Designing a minibinder for FMN reductase (NADH) RutF

Target, RutF: MTLATPPATPVSGVEKPLFRDAMARLGAAVNIITTDGPAGRAGFTASAVCSVTDTPPTLLVCLNRSASVYDIFLENRQLCVNTLAAGHEALSTLFGGKTPMDQRFAAASWSTLATGSPILSDALASFDCVVTQVMSVGTHDILICEAQALVFNDSSHGLIWFDRSYHPLTQRSF

Starting binder: MELPDELPGQKRDLDTGEATTYIAYLVERRQEGDETIYIYAAYNKDGEFKAVYRIVKRRSEDGVDVFRRSRLD

Folding the sequences together gives this model.
Amino acid sequence: MTLATPPATPVSGVEKPLFRDAMARLGAAVNIITTDGPAGRAGFTASAVCSVTDTPPTLLVCLNRSASVYDIFLENRQLCVNTLAAGHEALSTLFGGKTPMDQRFAAASWSTLATGSPILSDALASFDCVVTQVMSVGTHDILICEAQALVFNDSSHGLIWFDRSYHPLTQRSF
Amino acid sequence: MELPDELPGQKRDLDTGEATTYIAYLVERRQEGDETIYIYAAYNKDGEFKAVYRIVKRRSEDGVDVFRRSRLD
Repeated sequence: MTLATPPATPVSGVEKPLFRDAMARLGAAVNIITTDGPAGRAGFTASAVCSVTDTPPTLLVCLNRSASVYDIFLENRQLCVNTLAAGHEALSTLFGGKTPMDQRFAAASWSTLATGSPILSDALASFDCVVTQVMSVGTHDILICEAQALVFNDSSHGLIWFDRSYHPLTQRSF
Repeated sequence: MELPDELPGQKRDLDTGEATTYIAYLVERRQEGDETIYIYAAYNKDGEFKAVYRIVKRRSEDGVDVFRRSRLD
């Protein structure tokens, strides 16, 4: 019996539940990603956010193509990454669930700057961005986001997602 | 870009996550070198004074507006 040419893509031996368990150990900031524009206003909770480069100031956001908000984000091509602080746990859960958008946004105060994407008034930091590239990997798109404006809050405590739970950082931000 | 005369805001209780909303009103704007300084006075819905905020705007070399917000009181 003769094998055909090797598969075009690697076959992973890592089971999904095992991979998810390993990822649960990878602590991350928690964010609410927001948009508003021609396709409307939407937001979702995410930890899959990473700095890419500072020249130009760029970060990435991963978005499941099956998410209900997917088309809105891809049509608008602008978004704000609102990094959450201690005390935002309930708001984070709200934007991660199935609550209608108007009710989600009513739970907080929002402003706008460069793109019109909603900026959370008490976020630890906000990155108001345009989406310059979209790359597909498996079930997700990677959105390459170039910051147009930044907002910092100096008197907030950080919030970490680790081991499938929220961990407020207890030392004061200065 | 310039910040508006009125900014919405909120303060969250760290233990409960409950938010108190307020409106911040611009009290002072001045230019100090390459920074624009905004001072806001924040009031709750009952008209009670809650906080003074300072926002410093600076434009980076890449043309990005950076706003740093801090509490003065």

All structures here were computer models, and the effects on binding were predicted from them rather than measured.

1. With L14V, the binder's predicted affinity for the target rose. This loop residue rested against target A86 both before and after, so the contacts did not explain the gain, though the shorter valine may have fitted there more easily. The variant became the parent.

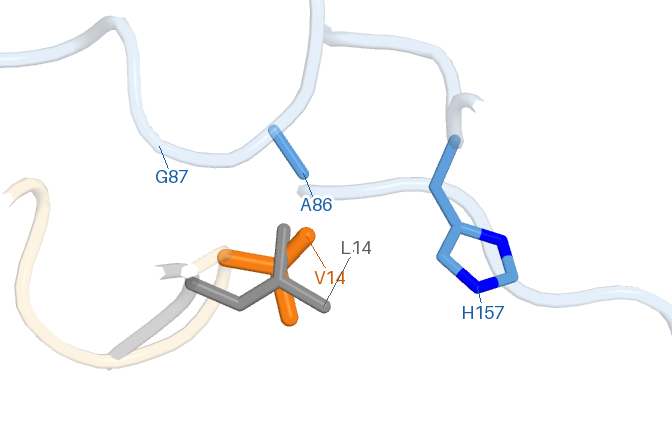
Binder L14V near target A86 and G87, with the old side chain in gray, the new one in orange and target residues in blue. These views use one predicted model apiece and draw its polar contacts as dashes; the discussion ignores those that don't recur across predictions.

2. The D13L, V66K and S70P changes seemed to hurt badly, leaving no reliable predicted pose. In the parent, binder D13 grazed target G87, while in strand 5, V66 lay against target L150 and F152, and S70 against target D154. Lysine suits a hydrophobic patch poorly and proline can distort a strand, but the round could not separate the three effects.

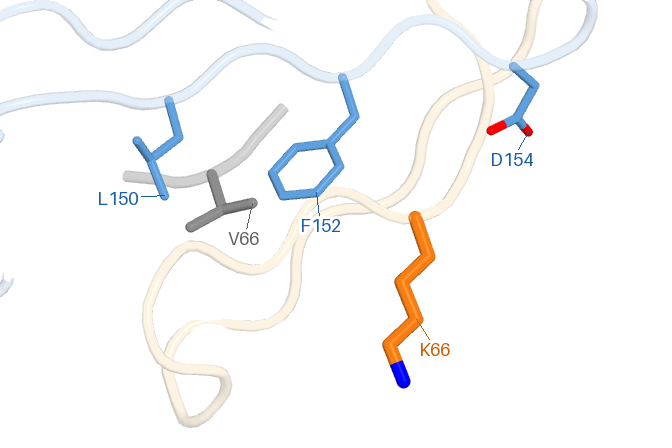
Binder V66K laid onto the parent's pose, with target L150, F152 and D154.

3. With R12D, G17N and D62M, predicted binding weakened sharply, and the binder could not be placed with confidence. Binder R12, in strand 1, had formed a salt bridge with target D122, which an aspartate would probably repel. Binder G17 had brushed target G87 and binder D62 had leaned on target P57, so those changes may also have contributed.

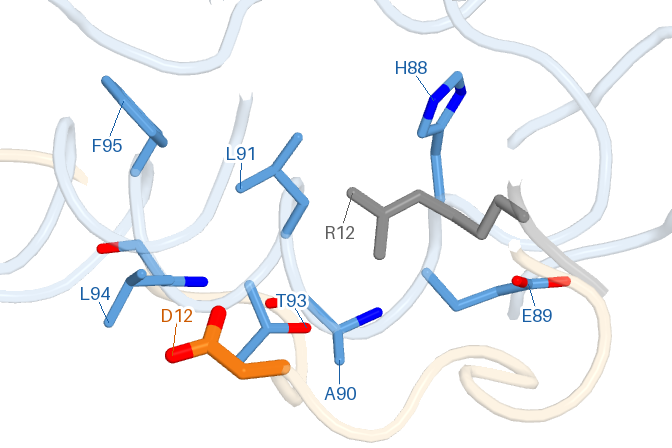
Binder R12D overlaid on the parent's pose, with target H88 through F95.

4. With V66A, R68V and R69F, modelled affinity fell steeply and no dependable pose emerged. All three sat in strand 5. Binder V66 had covered target L150 and F152, R68 had paired with the charge of target D154, and R69 had hydrogen-bonded to target N153 and the S121 backbone. Removing hydrophobic bulk and polar partners together was probably too much.

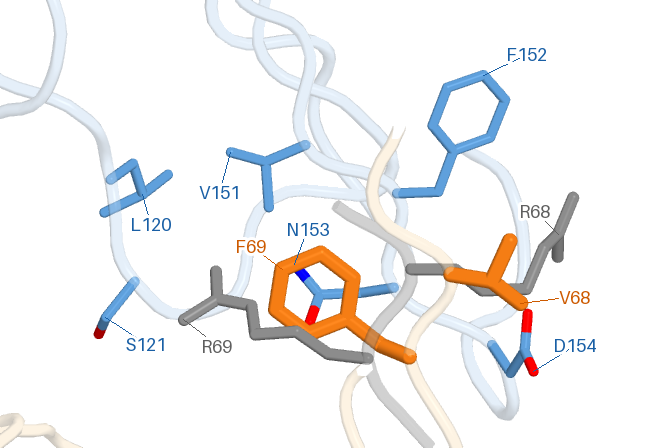
Binder R69F and R68V on the parent's pose, with target S121, F152, N153 and D154.

5. The D13S change seemed to hurt predicted binding severely, leaving the binder's placement uncertain. This strand 1 aspartate had only skimmed target G87, so its contacts offered no explanation. It may have supported the binder's own fold, and its loss could also have mattered in round 2.

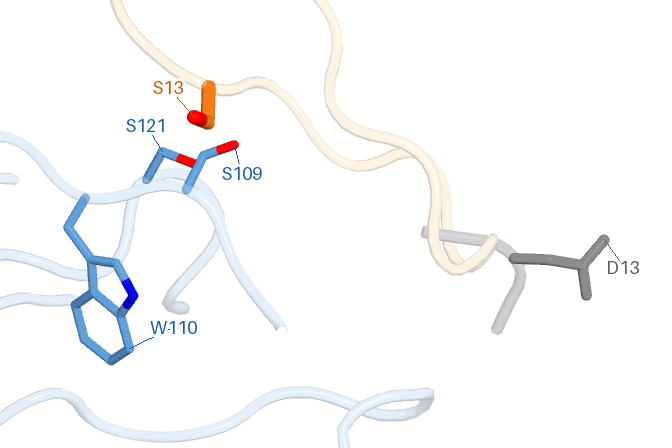
Binder D13S superimposed on the parent's pose, with target S109, W110 and S121.

6. With D65I, predicted binding held about steady. This strand 5 position bonded to target L150 backbone to backbone, which isoleucine could do too. A further backbone bond to target Q148 and a contact between binder V64 and target L150 brought no clear benefit, so the parent kept D65.

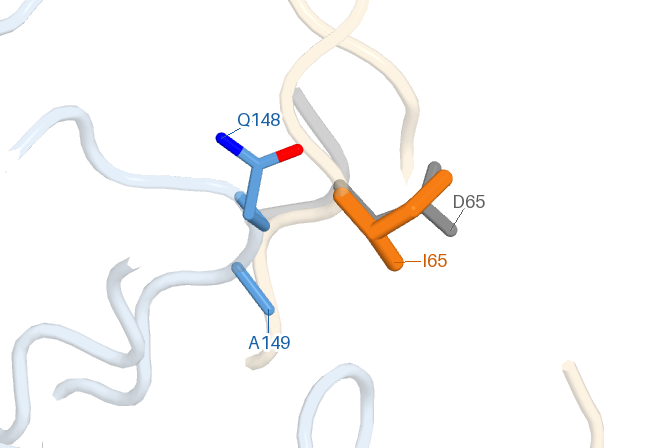
Binder D65I beside target Q148 and A149.

7. With V14L and T20D, computed affinity fell. Binder residue 14 still touched target A86, and residue 20, in strand 2, had no consistent target contact in either form. Undoing round 1 was the likely cost, although the new aspartate could have added to it.

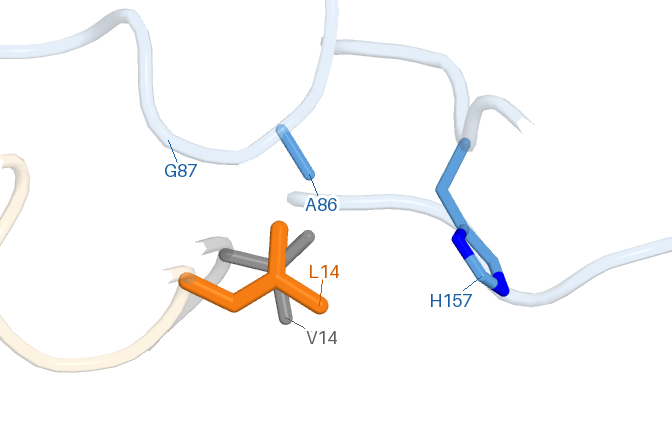
Binder V14L with target A86, G87 and H157.

8. The R12L change seemed to hurt in the prediction. Leucine stayed against target G87 and H88 but could not form the salt bridge to target D122, and binder Q10 lost its packing against target S109. This suggested that position 12 needed its positive charge as well as its bulk.

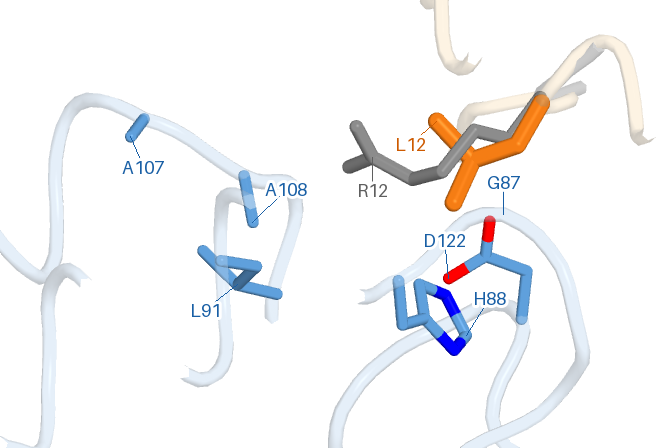
Binder R12L among target G87, H88 and D122.

9. With R69H, modelled binding was essentially unchanged. Histidine preserved the backbone bonds to target F152 and D154, gave up hydrogen bonds to target S121 and N153, and gained packing against target V151. The trade apparently evened out, and the change was not kept.

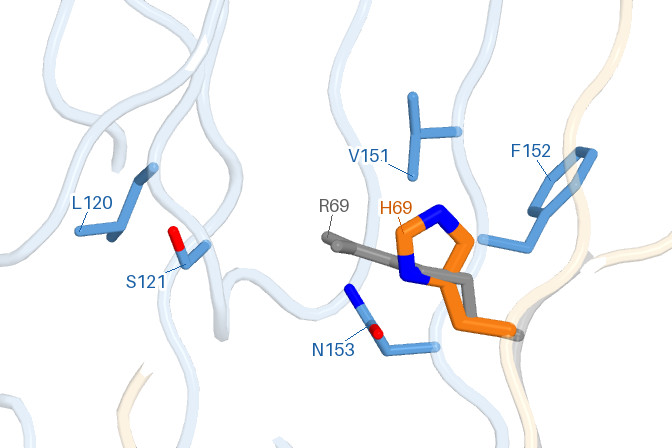
Binder R69H with target S121, V151, F152 and N153.

10. With D62L and R68L, predicted affinity dropped. Binder L68 still met target F152 but lost arginine's salt bridge to target D154. In the binder loop, L62 only brushed target D54 through P57, where aspartate had sat against P57. Either loss could have been responsible.

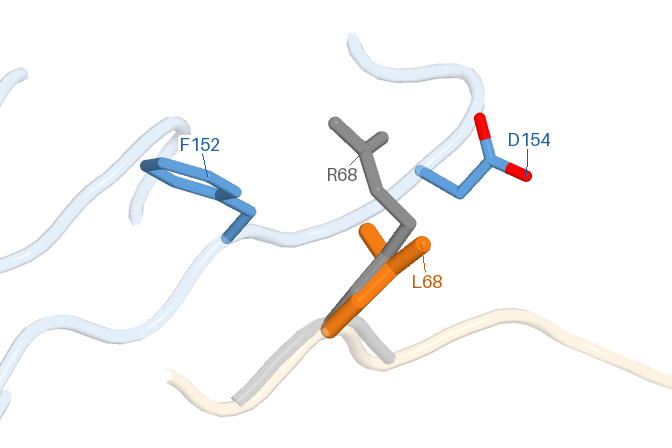
Binder R68L beside target F152 and D154.

11. The Q10T change seemed to help predicted binding. In strand 1, threonine kept the hydrogen bond to the target S109 backbone, added one to that serine's side chain, and bonded through its own backbone to target S121. Glutamine's packing and its bond to target D122 went, as did the contact of binder D62 with target P57. A short hydroxyl side chain perhaps suited these serines better, and T10 entered the parent.

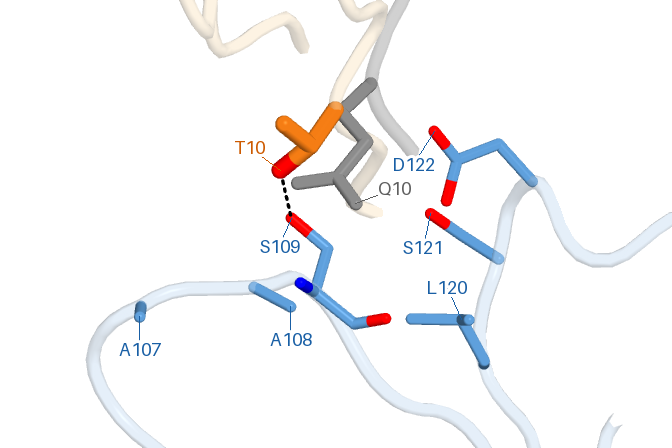
Binder Q10T with target S109, S121 and D122.

12. With G9A, V14P and R69K, modelled binding improved, and all three were carried forward. Binder P14 settled against target A86 and made a backbone bond with target G87, possibly because proline stiffened the loop. K69 retained the bonds to target S121, F152 and D154, and packed against target V151 instead of N153. A9 lost glycine's backbone bond to target S109. Nearby, binder P8 gained contact with target S109 and S111, T10 traded its bonds to the target S109 and S121 side chains for a new side-chain bond to S121, and R12 lost a bond to the target A107 backbone. No single change could be credited.

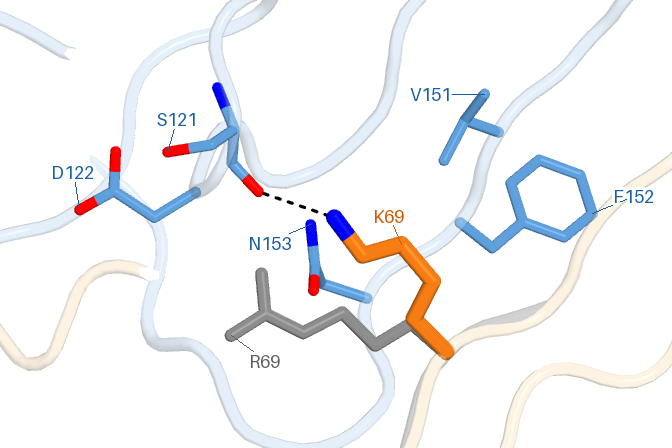
Binder R69K with target S121, V151 and F152.

13. With V66P, computed affinity plunged and no convincing pose remained. Valine had lain on target L150 and F152, between binder residues that paired with the target's backbone. Proline probably bent strand 5 out of the shape this pairing required.

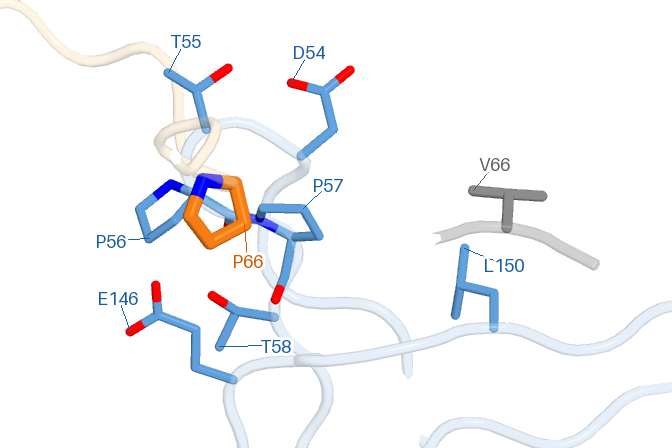
Binder V66P placed on the parent's pose, with target P57 and L150.

14. The A9Q and G17S changes seemed to hurt predicted binding greatly. Binder Q9 hardly reached the target, while S17 added hydrogen bonds to target E89 and the G87 backbone, and T10 regained bonds to target S109 and S121. However, binder P14 lost its backbone bond to target G87, and P8 left target S111. The larger side chains may have shifted this region, but the contacts did not account for so large a drop.

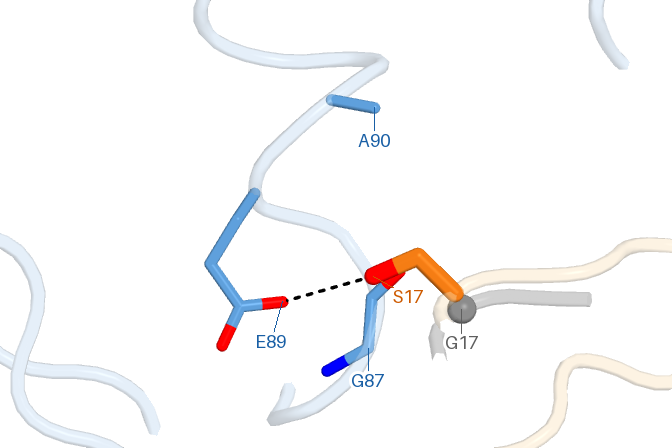
Binder G17S near target G87, E89 and A90.

15. With D46E and S70R, predicted binding improved, and both joined the parent. Serine had barely reached target D154, whereas arginine lay against it and formed a salt bridge. Binder loop residue 46 had no lasting target contact before or after, so S70R was the likelier cause, though it was not tested alone.

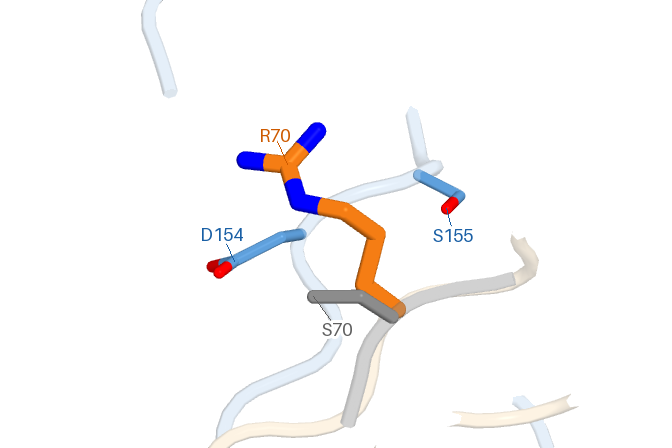
Binder S70R beside target D154 and S155.

16. With R12D, predicted affinity fell drastically and the pose became unreliable. Arginine had touched target G87, hydrogen-bonded to target H88 and paired with target D122. Charge reversal cost more than leucine had in round 8, consistent with repulsion from D122 on top of lost contacts.

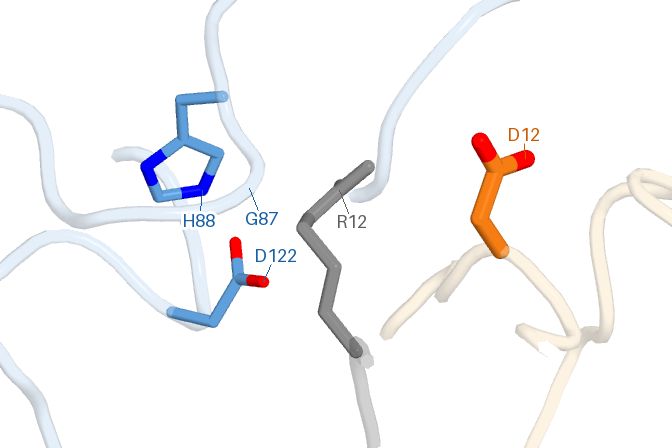
Binder R12D laid onto the parent's pose, with target G87, H88 and D122.

The best design came from round 15 and carried G9A, Q10T, L14P, D46E, R69K and S70R. It was predicted to bind far better than the start, with a confidently modelled interface.

Final binder: MELPDELPATKRDPDTGEATTYIAYLVERRQEGDETIYIYAAYNKEGEFKAVYRIVKRRSEDGVDVFRKRRLD

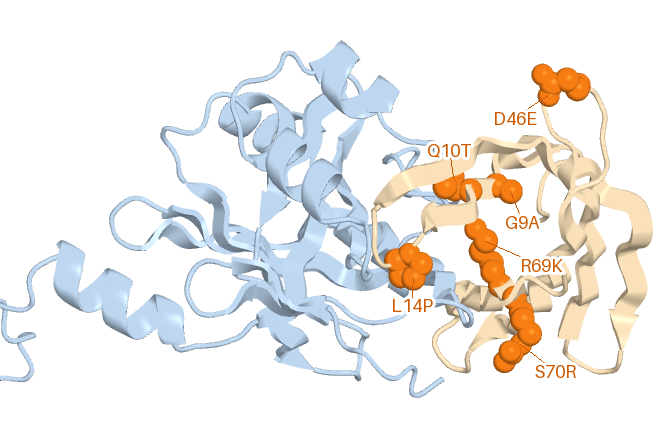
The whole final complex, with the target in pale blue, the binder in pale orange and side chains that differ from the start as orange spheres.

Overall, the predictions favored a binder whose strand 5 paired backbone to backbone with target L150, F152 and D154. Hydrophobic side chains lined that pairing, with binder V66 on target L150 and F152, and the never-varied F67 on target L113 and V151. A positive charge within reach of target D154 also appeared useful, supplied first by binder R68 and finally by R70. Binder positions 65 and 69, which bonded through their backbones, tolerated some substitution.

Along binder strand 1 and the following loop, the predictions favored threonine at 10 near target S109 and S121, arginine at 12 opposite target D122, aspartate at 13, and a compact valine or proline at 14 against target A86. They argued against removing or reversing the charge at 12, putting proline at 66, and replacing D13 just because it made little contact. Less certainly, since these came in combinations, they also disfavored lysine or alanine at 66, hydrophobic residues at 68, and enlarging A9 and G17 together.